# Designing a minibinder against a TIGR00725 family protein

Target, a TIGR00725 family protein: MERKKIIAVIGGSETDTPNLALAEKVGELIAQQGAILITGGMSGVMEAASRGAKRANGLVIGVLPTGDKESANPYVDIPIVTEMSHARNFIIARTCDCAIAIDGKYGTLSEIAFCLMCGIPVVGLNTWNIDAPIIRAQTADEAVAIAFSKTK

Starting binder: SMSKAEIRREARKRVRILTRLITSVEKQRRRAARDGDAAEFERNDQADRRLRRIRRVFRRAARNGEFDFEAFIAIR

The two are predicted to dock like this:
Amino acid sequence: MERKKIIAVIGGSETDTPNLALAEKVGELIAQQGAILITGGMSGVMEAASRGAKRANGLVIGVLPTGDKESANPYVDIPIVTEMSHARNFIIARTCDCAIAIDGKYGTLSEIAFCLMCGIPVVGLNTWNIDAPIIRAQTADEAVAIAFSKTK
Amino acid sequence: SMSKAEIRREARKRVRILTRLITSVEKQRRRAARDGDAAEFERNDQADRRLRRIRRVFRRAARNGEFDFEAFIAIR
């Protein structure tokens, strides 16, 4: 009676091309490993990871800040509307088995904080270098391997 | 269905995690100011403000054993 693992990808709605490529590869690898991808369902890192997961025929959940499921990026299979704005990231943190944080601004740091508050392991890839128990990775392959090792 | 005591205990743990993050962000903001790195300063300044708003909600829950969901949702 094994549930599929749920891996979160968190990161900013705006980022550069190298980080978008990393996010896409991370999403692809998550799906190839048979896990469900969960994100905030919006643009940037979230969309790139969703696109990568779909390329590998993965299932993608988007937990949206709005009440409009049509606001989800086009690669979300299951849009969950909340009207909780940034607070919806607490749902992502309570749902996932591990999170991979890619790049990001202050919003991403609050998402990292929610994961840490919920006891969720966080793997960092080109993200905040801060005094917190974030597990550092340098490649998409490394990040996903670490994430799966932390989910048991 | 958490008791008020359970809510206070969990809120206190979250305040400690947030305080550690805030301390680190303040250090990075000061370093950015010394280095004249305006973009890094702004990133850390915004993170500091956001984390402090979140911490305020948990500090109140740590005191009174009640989580203010409306205040939490309203954080920008």

All structures and outcomes here are computed predictions, and none has been measured in an experiment.

## Contacts with target Met84, Phe114 and Met117

Round 1. What does Ile73Met, in the binder's third helix, do to the starting design?

Result: The mutant is predicted to bind more weakly. Both side chains rest against target Met84, but the backbone hydrogen bond to target Ser85 disappears. Branched isoleucine may hold the backbone in place better than flexible methionine does.

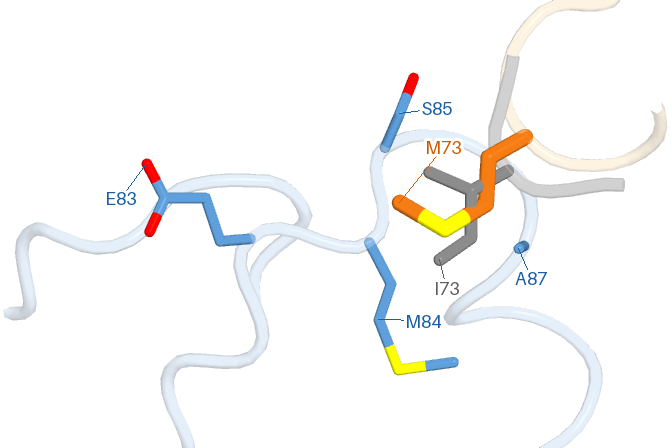
Ile73Met beside target Glu83, Met84, Ser85 and Ala87, with the old side chain gray, the new one orange and target residues blue. Throughout, dashed lines are the polar contacts of just the one model drawn; only those that persist from model to model count as bonds in the text.

Round 2. How does the starting design fare with Arg43Val+Phe58Tyr, both in helix 2?

Result: It is predicted to bind more weakly. Binder Val43 keeps arginine's contact with target Trp128 and adds target Lys105, while Tyr58, like the phenylalanine, lies against target Met117. Elsewhere, binder Arg50 gains target Ser110, and binder Ser24 stops packing against target Asp131. These mixed changes do not single out a cause.

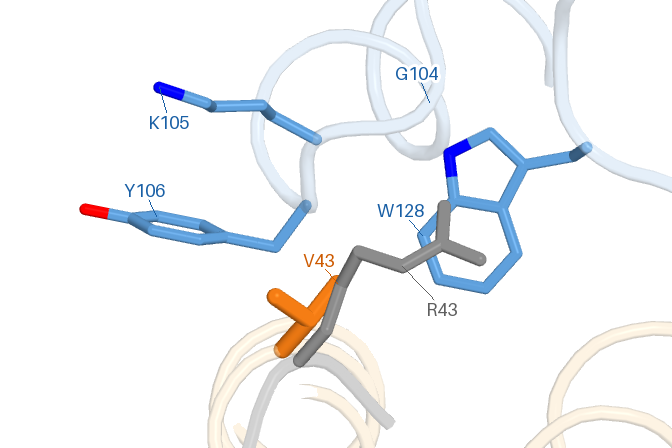
Arg43Val with target Gly104, Lys105, Tyr106 and Trp128.

Round 3. What follows from Leu21Arg+Ile54Val, in helices 1 and 2?

Result: This variant is predicted to bind much more weakly, and it cannot be placed reliably on the target. In the starting design, binder Leu21 meets target Ala113 and binder Ile54 meets target Phe114. A charge on this nonpolar surface could be costly, as could a gap left by the shorter valine.

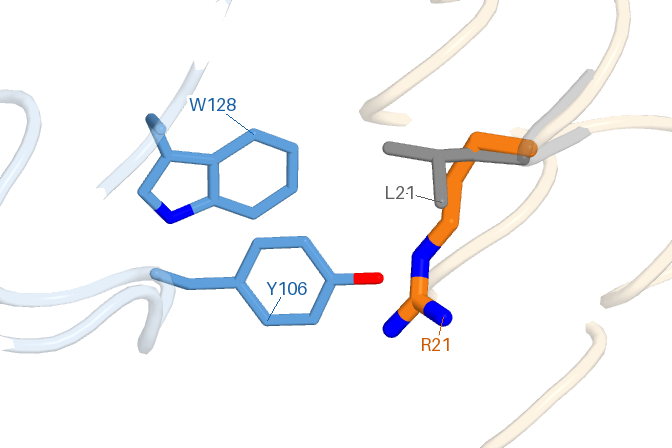
Leu21Arg near target Tyr106 and Trp128, with the old binder laid onto the new pose.

## The target loop from Trp128 to Asp131 and nearby Tyr106

Round 4. How do two aromatic rings in helix 1, Ser24Phe+Gln28Tyr, affect the design?

Result: With them, it is predicted to bind much more weakly, and its position becomes uncertain. Binder Ser24 originally fits against target Ile130 and Asp131 and hydrogen-bonds to the Asp131 backbone, while binder Gln28 only grazes that loop. Phenylalanine lacks serine's hydroxyl, and either ring may crowd the loop.

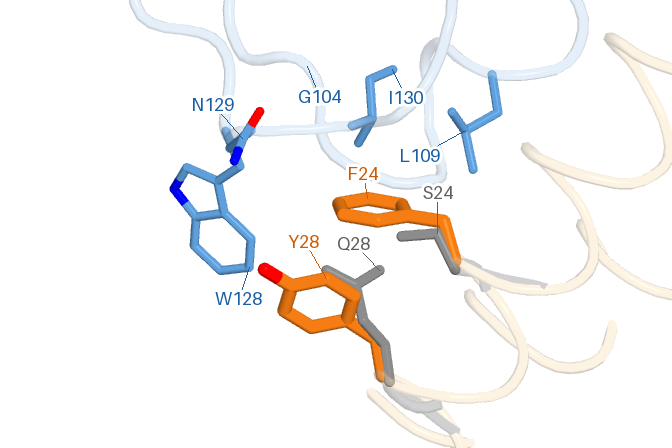
Ser24Phe+Gln28Tyr near target Gly104, Leu109, Trp128, Asn129 and Ile130, with the old binder laid onto the new pose.

Round 5. Ala47Ser+Phe72Tyr adds a hydroxyl to each of helices 2 and 3. What happens?

Result: The pair yields a design predicted to bind much more weakly, with no dependable bound structure. Beforehand, binder Ala47 tucks against target Tyr106 and Trp128, and binder Phe72 against target Ala87, Phe90 and Phe114. Either hydroxyl might be buried without a hydrogen-bond partner.

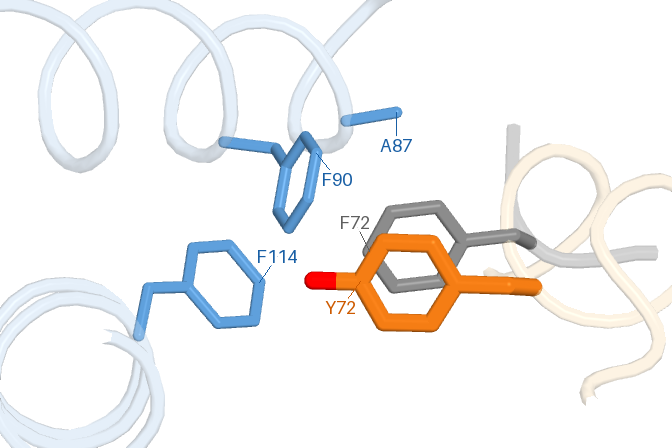
Phe72Tyr with target Ala87, Phe90 and Phe114.

Round 6. What is the effect of Arg43Asn+Gln46Arg in helix 2?

Result: The mutant is predicted to bind more tightly and becomes the best design so far, so both mutations carry forward. Binder Asn43 retains the contact with target Trp128, adds target Lys105 and hydrogen-bonds to the backbone of target Tyr106. Binder Arg46 lies against Tyr106, as glutamine does, and adds a hydrogen bond to it. Binder Arg50 also reaches target Ser110. The new hydrogen bonds plausibly help, though neither mutation can be credited alone.

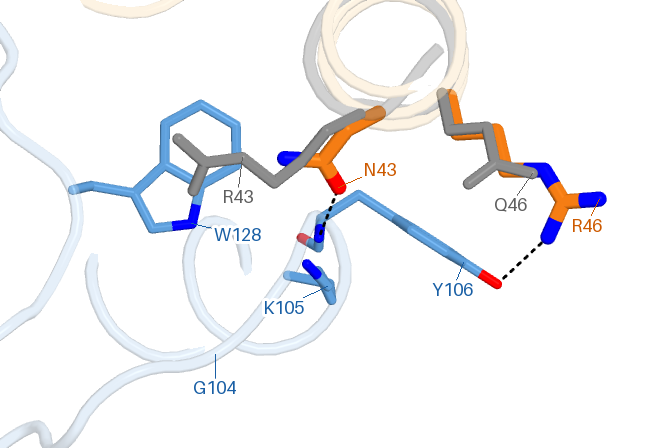
Arg43Asn+Gln46Arg with target Gly104, Lys105, Tyr106 and Trp128.

Round 7. How does this design respond to Gln28Lys in helix 1?

Result: It is predicted to bind more tightly, and Lys28 joins the best design so far. Where glutamine only brushes the target loop, lysine lies along Trp128 and Ile130 and hydrogen-bonds to the Asn129 backbone. Its long hydrocarbon stem and terminal amine appear to suit nonpolar side chains beside an accessible backbone. Binder Leu51 also gains target Ser110, while packing is lost between binder Ser24 and target Asp131 and between binder Asn43 and target Trp128.

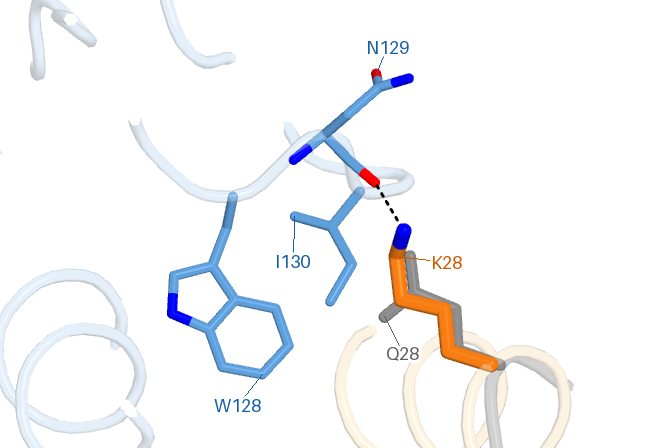
Gln28Lys with target Trp128, Asn129 and Ile130.

## The binder's tail and the polar contacts

Round 8. What does Ile75Val+Arg76Pro do at the binder's C-terminus?

Result: The variant is predicted to bind much more weakly than the best design so far. The backbone hydrogen bond from binder position 75 shifts from target Ser85 to His86, which the valine also touches. Position 76 has no lasting contact either way. Binder Arg50 lets go of target His86, and binder Leu51 of target Ser110. These losses may outweigh regained contacts from binder Asn43 and Arg46 to target Trp128 and Tyr106, respectively.

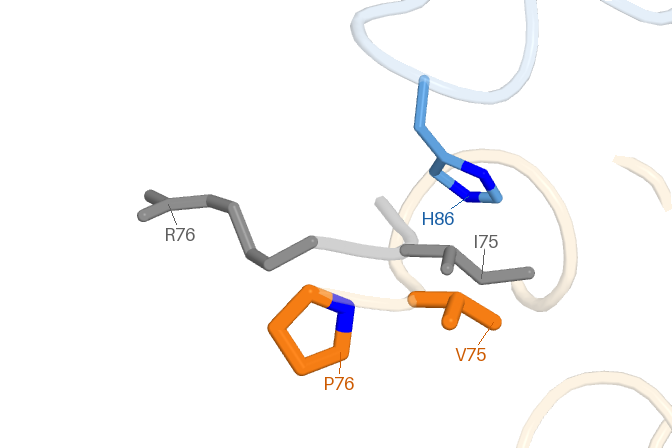
Ile75Val+Arg76Pro with target His86.

Round 9. Where does Arg20Lys+Ser24Tyr, in helix 1, leave the design?

Result: It is predicted to bind much more weakly, and no trustworthy complex emerges. Both original residues hold target Asp131, Arg20 through a salt bridge and Ser24 through a hydrogen bond to its backbone. Lysine preserves the charge, so the bulky tyrosine is the likelier culprit, echoing round 4, although neither round isolates position 24.

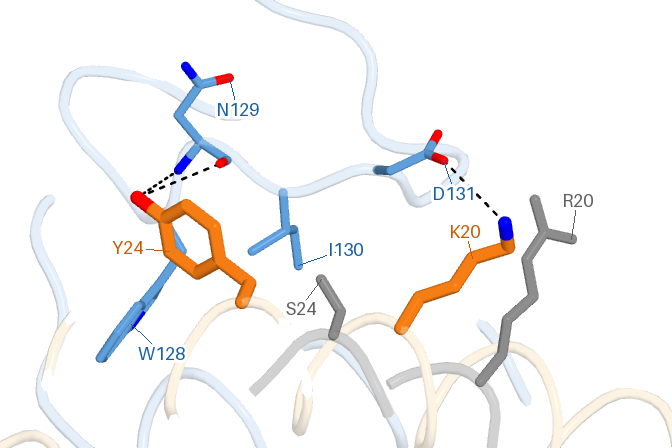
Arg20Lys+Ser24Tyr with target Trp128, Asn129, Ile130 and Asp131.

Round 10. What comes of Arg14Lys+Asn43Gln, in helices 1 and 2?

Result: The mutant is predicted to bind much more weakly, with its placement unresolved. In the best design so far, binder Arg14 leans on target Met117, and binder Asn43 hydrogen-bonds to the backbones of target Gly104 and Tyr106. Glutamine's extra methylene could misalign those bonds, but the lysine may also contribute.

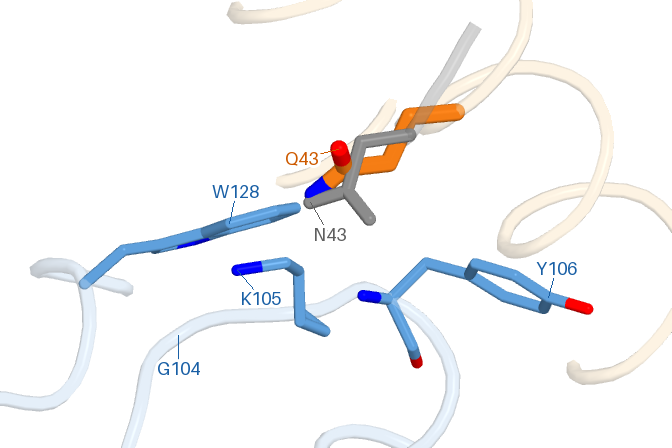
Asn43Gln with target Gly104, Lys105, Tyr106 and Trp128.

Round 11. How does the tail mutation Ile75Val behave alone?

Result: This design is predicted to bind much more weakly and has no reliable docked position. Binder Ile75 bonds to target Ser85 through its backbone, which valine could also do, so the contacts do not explain so large a loss.

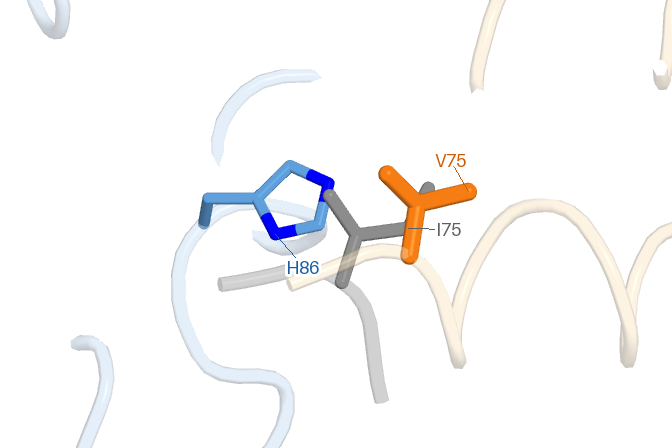
Ile75Val with target His86.

## Target Tyr106, target Phe90 and the binder's periphery

Round 12. What happens with Arg46Val in helix 2?

Result: The valine variant is predicted to bind much more weakly. It still touches target Tyr106, and binder Ile73 gains target Ala87. However, binder Arg50 loses its hydrogen bond to target His86, and binder Leu51 and Ile54 lose target Ser110 and Phe114, respectively. Short, beta-branched valine is less suited to helices and may alter how helix 2 sits.

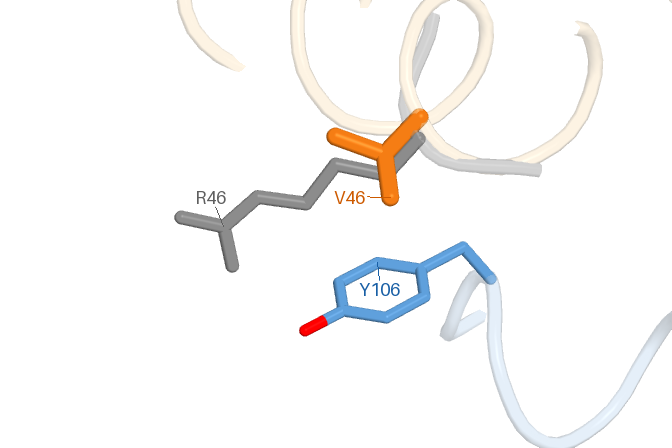
Arg46Val with target Tyr106.

Round 13. How does Lys13Arg, in helix 1, change the prediction?

Result: The binder is predicted to bind much more weakly. Neither residue makes a stable target contact, so there is no direct explanation. The indirect changes match round 8, including the separation of binder Arg50 from target His86, which hints that this pairing matters.

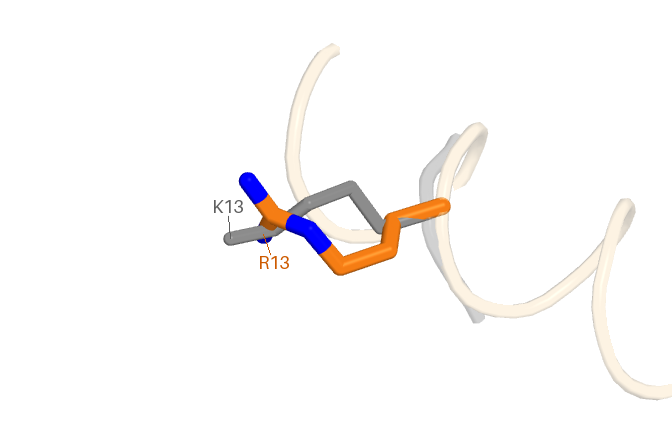
Lys13Arg, with no target residue close enough to be drawn.

Round 14. What does Phe72Met+Ile75Val do across helix 3 and the tail?

Result: The variant is predicted to bind about as tightly as the best design so far, and it is not kept. Binder Met72 retains target Phe90 and Phe114 but loses Ala87, and binder Val75 only skims target Ser85 and His86, without the backbone bond. Binder Phe58 gains target Phe90 and binder Arg50 gains target Tyr106, while binder Leu51 loses target Ser110. Given round 11, repacking around the methionine may offset the valine's cost.

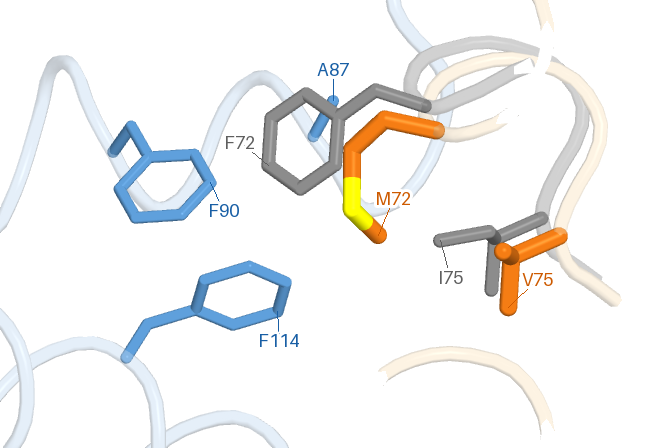
Phe72Met+Ile75Val with target Ala87, Phe90 and Phe114.

Round 15. What is the effect of Glu26Arg+Arg34Lys in helix 1?

Result: Predicted binding is essentially unchanged, and the pair is not carried forward. Neither position engages the target steadily before or after, which probably explains why even a charge reversal is tolerated.

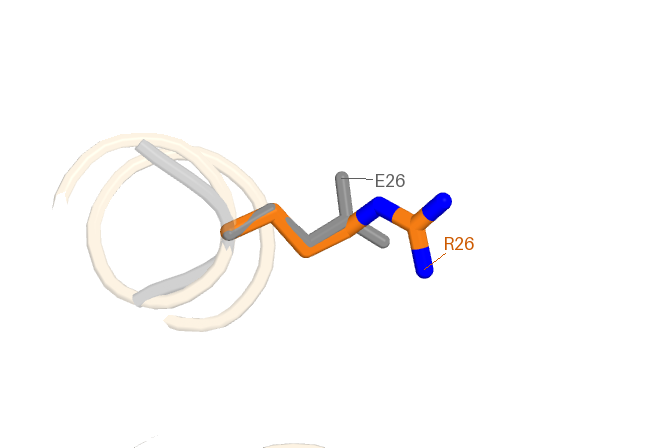
Glu26Arg, with no target residue near enough to show.

## Packing against the target's methionines, Trp128 and Leu109

Round 16. How does the design fare with Leu18Arg in helix 1?

Result: It is predicted to bind much more weakly, and its bound arrangement becomes uncertain. Binder Leu18 normally sits against target Met117, as do binder Ile17 and Phe58. Arginine probably disrupts this nonpolar cluster, because burying a charge without a partner is costly.

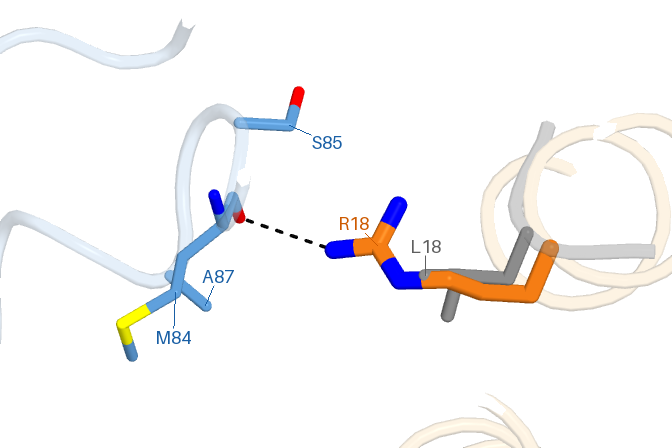
Leu18Arg near target Met84, Ser85 and Ala87, with the old binder laid onto the new pose.

Round 17. What follows from Ile7Thr+Phe69Met, in helices 1 and 3?

Result: The mutant is predicted to bind more weakly. Binder Phe69 rests on target Met84, which the replacement methionine hardly reaches. That loss may outweigh a regained hydrogen bond from binder Arg46 to target Tyr106. Position 7 has no persistent target contact in either form, though threonine could affect the binder's own fold.

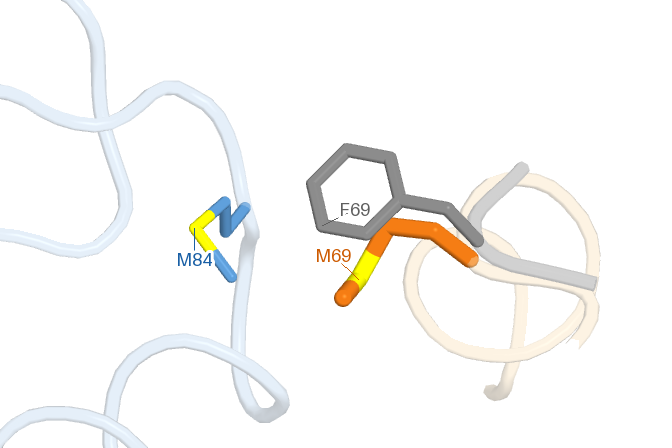
Phe69Met with target Met84.

Round 18. What does Lys28Asn+Ala47Ser do in helices 1 and 2?

Result: Together they give a design predicted to bind much more weakly. Binder Asn28 only grazes target Asn129 and Ile130, without lysine's packing or hydrogen bond. Binder Ser47 trades alanine's fit against target Tyr106 and Trp128 for faint contact with target Leu109 and Trp128. Binder Arg20 also stops packing against target Asp131, and binder Arg50 loses its bond to target His86. Both mutated positions loosen around Trp128, so either could be responsible.

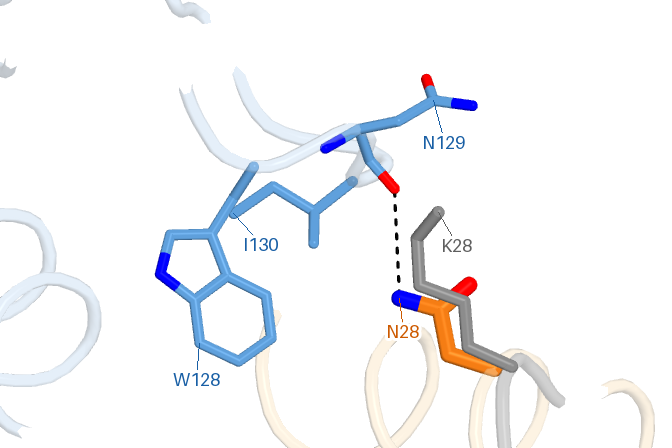
Lys28Asn with target Trp128, Asn129 and Ile130.

Round 19. How does Asn44Ile+Leu51Gly, in helix 2, affect the design?

Result: The variant is predicted to bind much more weakly and finds no convincing position on the target. Before mutation, binder Asn44 touches target Trp128, and binder Leu51 covers target Leu109 and Ser110. Glycine removes that side chain and tends to destabilize helices, a plausible cause, although the isoleucine may share the blame.

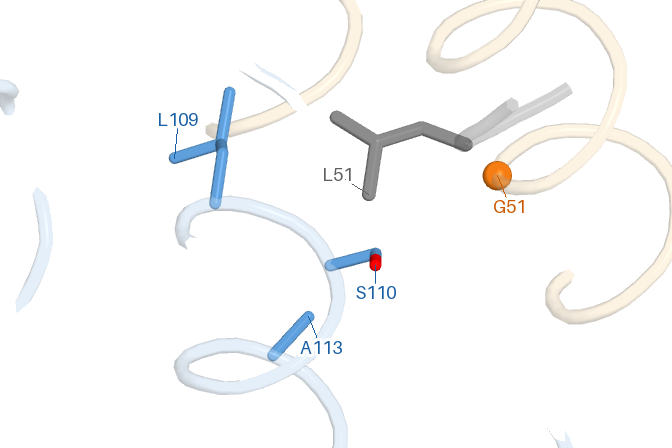
Leu51Gly with target Leu109, Ser110 and Ala113.

## The whole interface

The best design overall comes from round 7 and carries Gln28Lys+Arg43Asn+Gln46Arg. It is predicted to bind much more tightly than the starting binder.

Final binder: SMSKAEIRREARKRVRILTRLITSVEKKRRRAARDGDAAEFENNDRADRRLRRIRRVFRRAARNGEFDFEAFIAIR

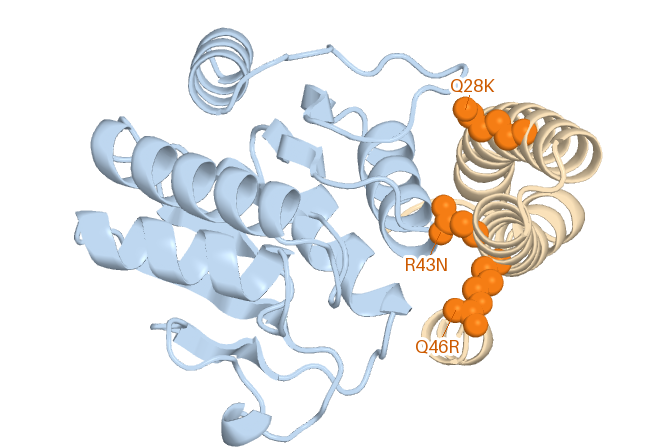
The final complex, with the target pale blue, the binder pale orange and the side chains changed by Gln28Lys+Arg43Asn+Gln46Arg as orange spheres.

The predictions favor a nonpolar center. Binder Ile17, Leu18, Leu21, Leu51, Ile54 and Phe58 cover the target helix from Leu109 to Met117. Binder Phe69 and Ile73 meet target Met84, and binder position 72 presents a large hydrophobic side chain to target Phe90 and Phe114. Methionine is tolerated at 72, at least alongside Val75.

Around that center, they favor polar side chains of a length that reaches the target's backbone: binder Lys28 for target Asn129, binder Asn43 for target Gly104 and Tyr106, and the small binder Ser24 for target Asp131. Arginines at binder positions 20, 46 and 50 engage target Asp131, Tyr106 and His86, respectively, while the compact binder Ala47 fits against target Tyr106 and Trp128.

The clearest things to avoid in the binder, each tested alone, are arginine at 13 or 18, valine at 46 or 75, and methionine at 73. With less certainty, paired mutations argue against a charge at 21, aromatic rings at 24, hydroxyls at 47 or 72, and glycine at 51.